# Mutating a helical minibinder against YceB

The starting design is a 91-residue minibinder that rests two helices against YceB, an uncharacterized lipoprotein from Escherichia coli. All structures and binding changes here are computed, not measured in the lab.

Target sequence: CNQLTQYTITEQEINQSLAKHNNFSKDIGLPGVADAHIVLTNLTSQIGREEPNKVTLTGDANLDMNSLFGSQKATMKLKLKALPVFDKEKGAIFLKEMEVVDATVQPEKMQTVMQTLLPYLNQALRNYFNQQPAYVLREDGSQGEAMAKKLAKGIEVKPGEIVIPFTD

Starting binder: SRAAVRAMARRLRRFRRLALRFARRGELNEGDVEVVLDIAERFTSENTEGFSPEDRRRARERFRRYAREIRRYVPINAAYRRAHGGRPPPD

Modelled complex:
């Protein structure tokens, strides 16, 4: 019955898509002189649970730093917030306005360097999620997915799920 | 050791030379310079932990001097290049 008026995507489905398609990486600095390579792991979302209409993501930014003087690894545990948006032409959900809202650094001795990296990481994450969808409705998916691509009227966020209504 | 102290001085001079060269080419901009300097400062600190207090102090002072030079140069080069069709300032 609801499938005639809306399509629902669960938090678990979003998390499976994020895990499967995560290929974020960023190189910062001067290669071979003083540089950092950053990748994300353990990316997980919570939909509409902390704030109405927002998605909270957690994950690990793993940093591999190299310089003329040596190398060092560090991890920043991140909490991010974003606004989910449905792009009807692409049949996809994007996480817009991505922002780092909390970060915890290990080892602690790396905290100063990682704080300097935060603005660059925040911008790189924003660019990445603006261009890479968090979830894509497949053409060979269910009839509900096909209908959502044709009939979507927006996006609603509920605790643990995203709803794409077909009617106003 | 004196060999380690001299090796560190050489690495710091090479760091300065390379950073200024990349900046002159337009390959180190204002947005990246603090990251580069913070990484280099962290590793300088780590690589001098076994030095005498005086040698550690000298290495840190040398790094700070080079960092100030690099920080000064980067925006000057960027402004000059904007005004002169991407060409670096004269030597």
């Amino acid at each position: 019955c609801n499938q005639l008026t809306q399509y629902t995507i669960t938090e678990q489905e979003i998390n499976q898509s994020l895990a499967k398609h995560n290929n974020f990486s960023k190189d910062i600095g001067l290669p071979g002189v003083a540089d950092a390579h950053i990748v994300l792991t353990n990316l997980t979302s919570q939909i509409g649970r902390e704030e109405p209409n927002k998605v909270t993501l957690t994950g690990d930014a793993n940093l591999d730093m190299n310089s003329l003087f040596g190398s060092q690894k560090a991890t920043m545990k991140l909490k991010l917030k974003a606004l989910p948006v449905f792009d009807k032409e692409k049949g996809a959900i994007f996480l817009k306005e991505m922002e780092v809202v909390d970060a915890t650094v290990q080892p602690e001795k790396m905290q100063t360097v990682m704080q300097t990296l935060l603005p660059y990481l925040n911008q790189a994450l924003r660019n990445y999620f603006n261009q890479q969808p968090a979830y894509v409705l497949r053409e060979d998916g269910s009839q509900g997915e096909a209908m959502a691509k044709k009939l979507a009227k927006g996006i609603e966020v509920k605790p643990g799920e995203i709803v794409i209504p077909f009617t106003d | 050791s004196r060999a380690a102290v001299r090796a560190m001085a050489r690495r710091l001079r090479r760091f300065r030379r390379l950073a200024l060269r990349f900046a002159r080419r337009g390959e180190l901009n204002e947005g990246d310079v603090e990251v580069v300097l913070d990484i280099a400062e962290r590793f300088t600190s780590e690589n001098t932990e076994g030095f005498s207090p005086e040698d550690r102090r000298r290495a840190r002072e040398r790094f700070r001097r080079y960092a100030r030079e690099i920080r000064r140069y980067v925006p000057i080069n960027a402004a000059y290049r904007r005004a002169h069709g991407g060409r670096p300032p004269p030597d």

The binder's first helix lies along two target loops, one bearing L30 and V33, the other L68 and F69. Its second helix runs from V35, beside target I28, L117 and Y120, to E46, which forms a salt bridge with target K109. Each trial mutates the best version so far, called the working design.

## Trial 1: R11M/F22M/A40L

Carrying R11M/F22M/A40L, the binder is predicted to attach far less firmly. Beforehand, binder R11 touches target F69, binder F22 meets target L30, and binder A40 grazes target A34 and F69. Leucine may crowd that last spot, but the variant cannot be placed reliably, so the cause is unclear.

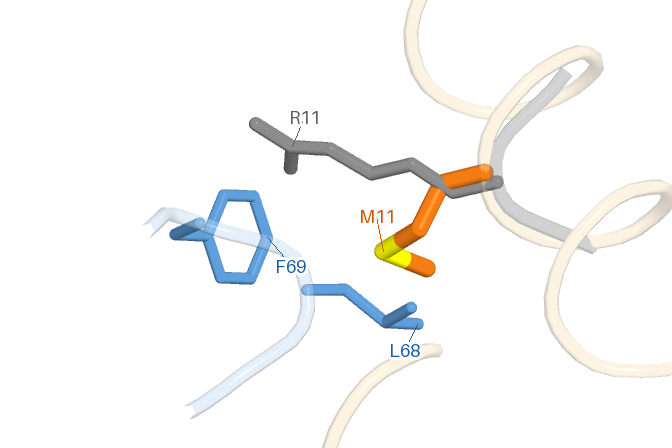
R11M near target L68 and F69, with the old binder overlaid on the new pose (old side chain gray, new orange, target blue). Here and below, any dashes link polar atoms that lie close in one sampled model; the text follows the consensus of the predictions, so the two can differ.

## Trial 2: L18I/N47Y

L18I/N47Y versus the working design: weaker predicted binding. Binder residue 18 still touches target V33, but the tyrosine only brushes target F69, whose backbone the asparagine hydrogen-bonded. Binder R42 also loses its bond to the backbone of target K109. Those missing bonds may explain the drop.

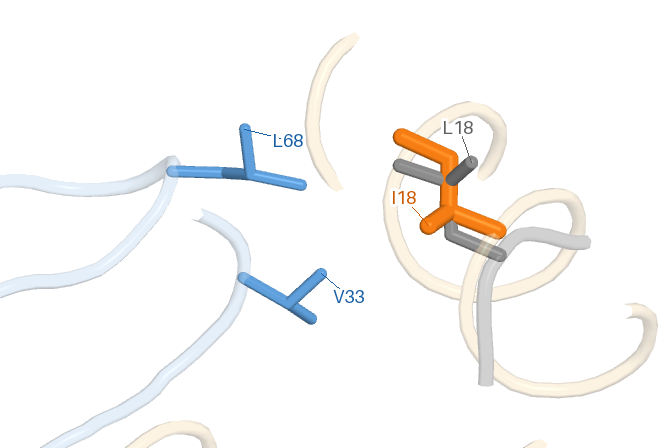
L18I beside target V33 and L68.

## Trial 3: R42F/F43A

According to the prediction, R42F/F43A binds far better than the working design, and it takes over that role. Binder position 42 trades its hydrogen bond for contact with target M65, Q72 and M110, while keeping V113. Position 43, once spread across target residues including M65 and Q72, now touches only F69. The aromatic ring effectively moves one position, plausibly into a better hydrophobic seat, though neither mutation is tested alone.

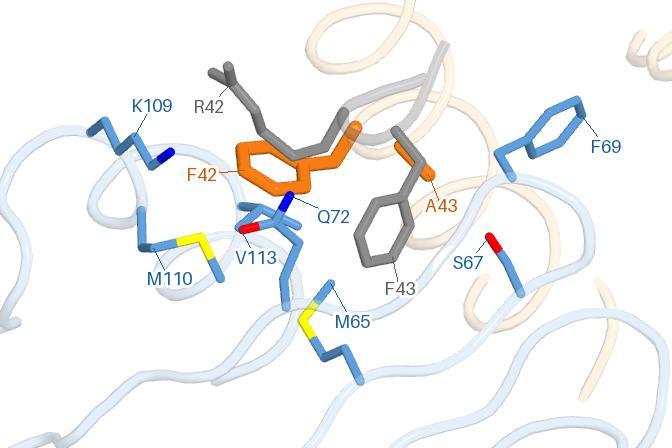
R42F/F43A among target M65, F69, Q72, M110 and V113.

## Trial 4: I39R/E46G

I39R/E46G leaves a far weaker binder in the prediction, with no dependable pose. Binder I39 had nestled against target A34, D35 and M65, while binder E46 paired with target K109. Burying a charge, removing a salt bridge and loosening the helix with glycine could all contribute.

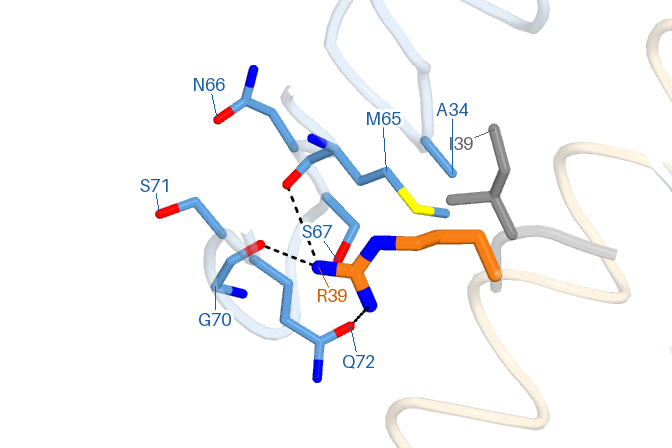
I39R near target A34, M65, S67 and Q72.

## Trial 5: R14M/L18M

With R14M/L18M, the binder is expected to hold on about as firmly, so the working design stays. Both positions still touch target L68, and position 18 keeps target V33. Methionine's flexible chain apparently offers much the same nonpolar surface.

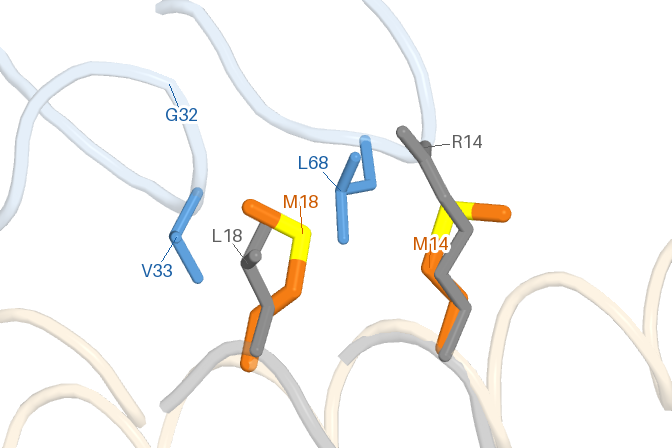
R14M/L18M beside target G32, V33 and L68.

## Trial 6: R11I/L12Q

Set against the working design, R11I/L12Q is computed to be roughly equivalent and is not kept. Both new side chains maintain contact with target F69, and the isoleucine adds target L68. This part of the first helix seems tolerant, even of polar glutamine.

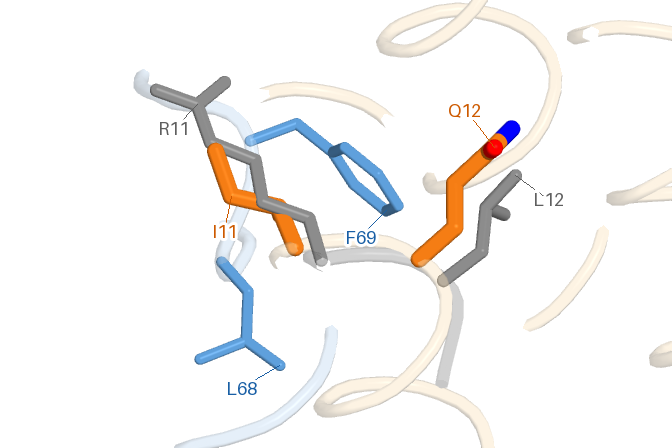
R11I/L12Q beside target L68 and F69.

## Trial 7: V35L/D38A

The prediction has V35L/D38A binding worse than the working design. Binder position 35 swaps target Y120 for T116, while the alanine keeps target T116 and adds V113. Binder V36 also slips off target L30. Leucine's longer reach may nudge the helix out of place.

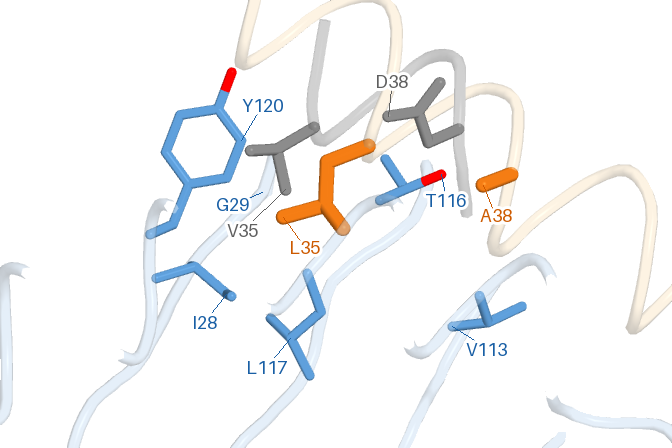
V35L/D38A facing target I28, V113, T116, L117 and Y120.

## Trial 8: D32R/V35I/T44I

D32R/V35I/T44I makes a stronger predicted binder and becomes the working design. Binder R32 skims target G29, L30 and Y120, where aspartate had no stable contact. Binder I35 exchanges target Y120 for T116, and binder I44 settles against target F69, which threonine hardly reached. Covering that ring with a nonpolar side chain may help, but the credit belongs to the set.

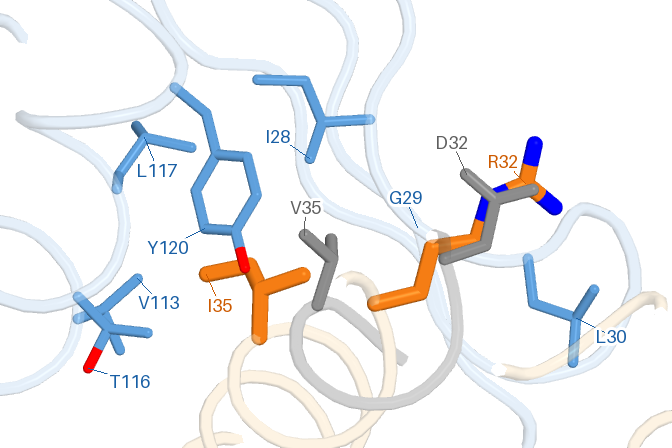
D32R and V35I near target I28, G29, L30, T116, L117 and Y120.

## Trial 9: R11V/R32F

Carrying R11V/R32F, the binder is predicted to grip far less firmly. The valine adds target L68, and the phenylalanine presses into target I28, G29, L30 and A34. Meanwhile, binder F15 loses target L68 and F69. The new ring may win its local contacts by shifting the binder at the expense of others.

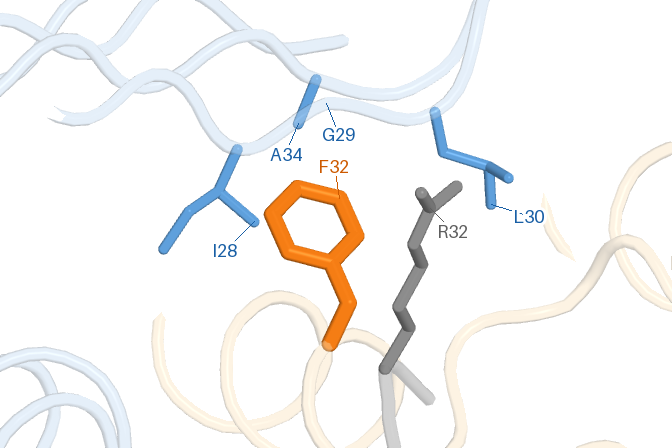
R32F against target I28, G29, L30 and A34.

## Trial 10: I35V/D38A

I35V/D38A versus the working design: stronger in the model, so both carry forward. The restored valine regains target Y120, and the alanine touches target T116 without aspartate's hydrogen bond. Alanine favors helices and may spare the cost of shielding a charge from water. Since trial 7 also included D38A, leucine looks the likelier problem there, although the backgrounds differ.

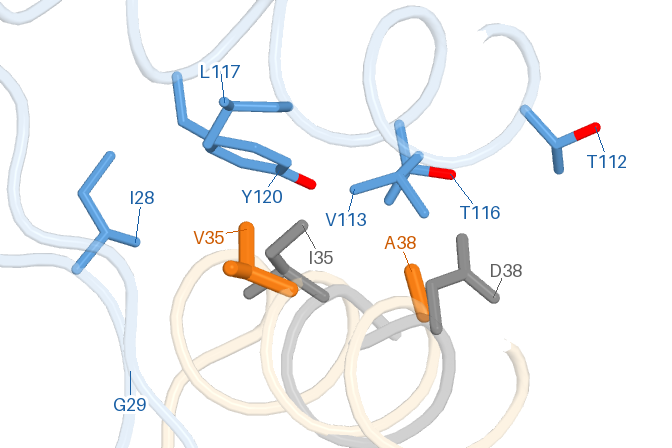
I35V/D38A facing target I28, V113, T116, L117 and Y120.

## Trial 11: R14L/V35I

By the prediction, R14L/V35I binds much like the working design, which stays. Binder position 14 keeps target L68, and position 35 keeps target I28, L117 and Y120. Valine and isoleucine, both branched near the backbone, seem interchangeable here, hinting that D38A drove the previous gain.

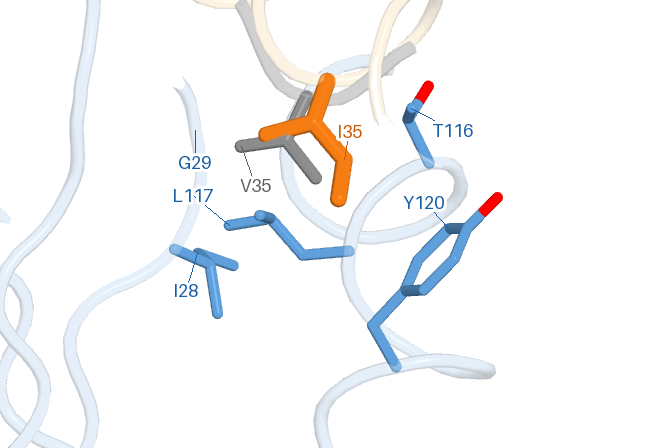
V35I beside target I28, L117 and Y120.

## Trial 12: F42I/I44F

F42I/I44F yields a weaker modelled binder. Position 44 still meets target F69, but position 42 loses target Q72 and K109, retaining M110 and V113. Isoleucine probably cannot span the patch that phenylalanine covers, though the bulkier residue at 44 may also cost something.

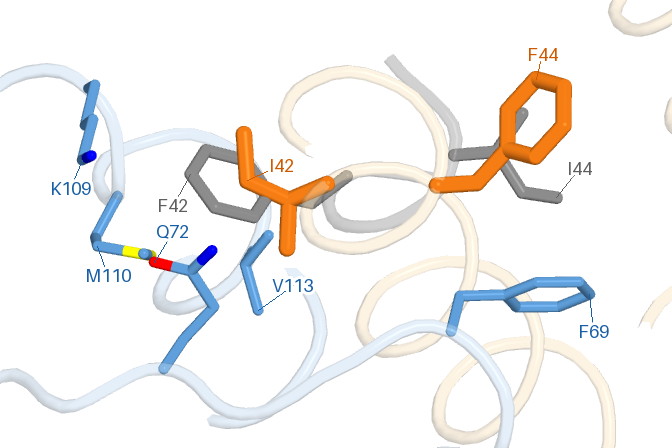
F42I/I44F among target F69, Q72, K109, M110 and V113.

## Trial 13: R14L/F22G

With R14L/F22G, the binder is expected to attach about as firmly, and the working design stands. Leucine keeps target L68, but removing the F22 ring gives up target P31, V33 and most contact with L30. Binder L18 regains target V33, which may compensate, though the contacts do not fully explain this tolerance.

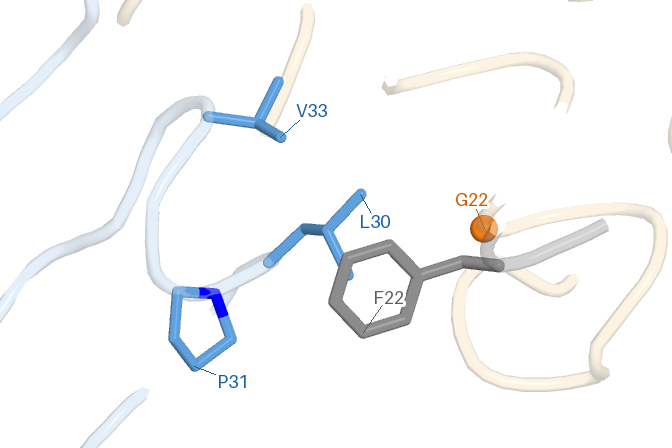
F22G beside target L30, P31 and V33.

## Trial 14: R14L/G31D/R32N

Compared with the working design, R14L/G31D/R32N is predicted to be weaker. Binder R32 had been lying against target G29 and L30 and hydrogen-bonding to the G29 backbone, whereas the shorter asparagine scarcely reaches them. Binder D31 makes a backbone hydrogen bond to target Y120, and binder L14 only grazes target L68. Since R14L appears in two neutral variants, suspicion falls on positions 31 and 32.

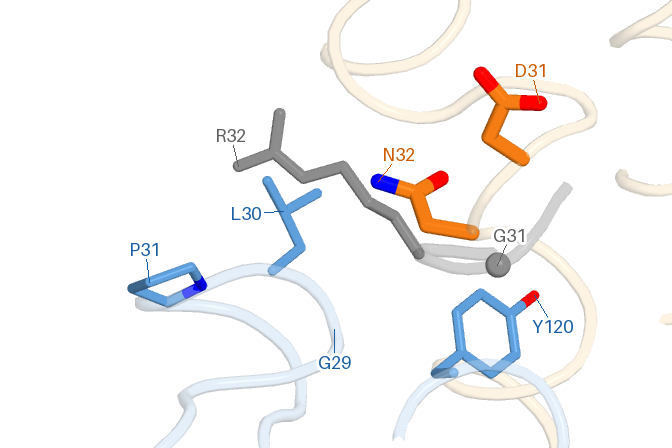
G31D and R32N near target G29, L30, P31 and Y120.

## The final design: D32R/D38A/R42F/F43A/T44I

The best design overall comes from trial 10. It has a confidently modelled interface and is predicted to bind far better than the start.

Final binder: SRAAVRAMARRLRRFRRLALRFARRGELNEGRVEVVLAIAEFAISENTEGFSPEDRRRARERFRRYAREIRRYVPINAAYRRAHGGRPPPD

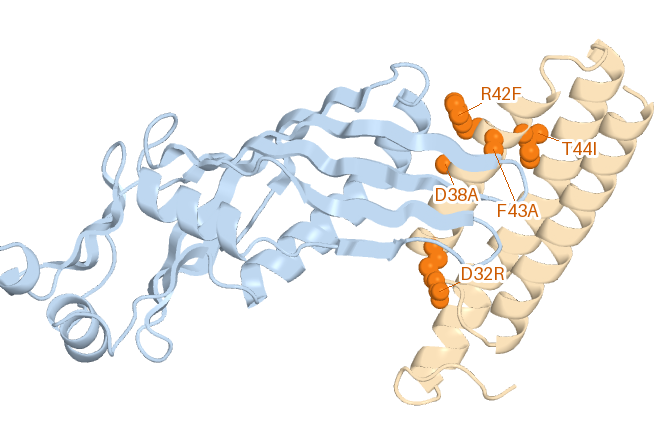
The final complex, with the target pale blue, the binder pale orange and side chains that differ from the start as orange spheres.

## What YceB wants from a binder

The predictions favor a largely hydrophobic second helix. That means phenylalanine at binder position 42 against target M110 and V113, paired with a small residue at 43, and valine or isoleucine at 35 against target I28, L117 and Y120. The best design also has alanine at 38, isoleucine at 39, and binder F15 and I44 against target F69. Polar contacts flank this core, with binder R32 and N47 bonding to target backbone and binder E46 pairing with target K109.

Binder positions 12, 14 and 22 appear more forgiving. Variants fare worse with arginine at 39 plus glycine at 46, leucine at 35 or 40, isoleucine at 42, tyrosine at 47, or phenylalanine or asparagine at 32. Each came alongside other mutations, so these are choices to be wary of, with their individual effects still uncertain.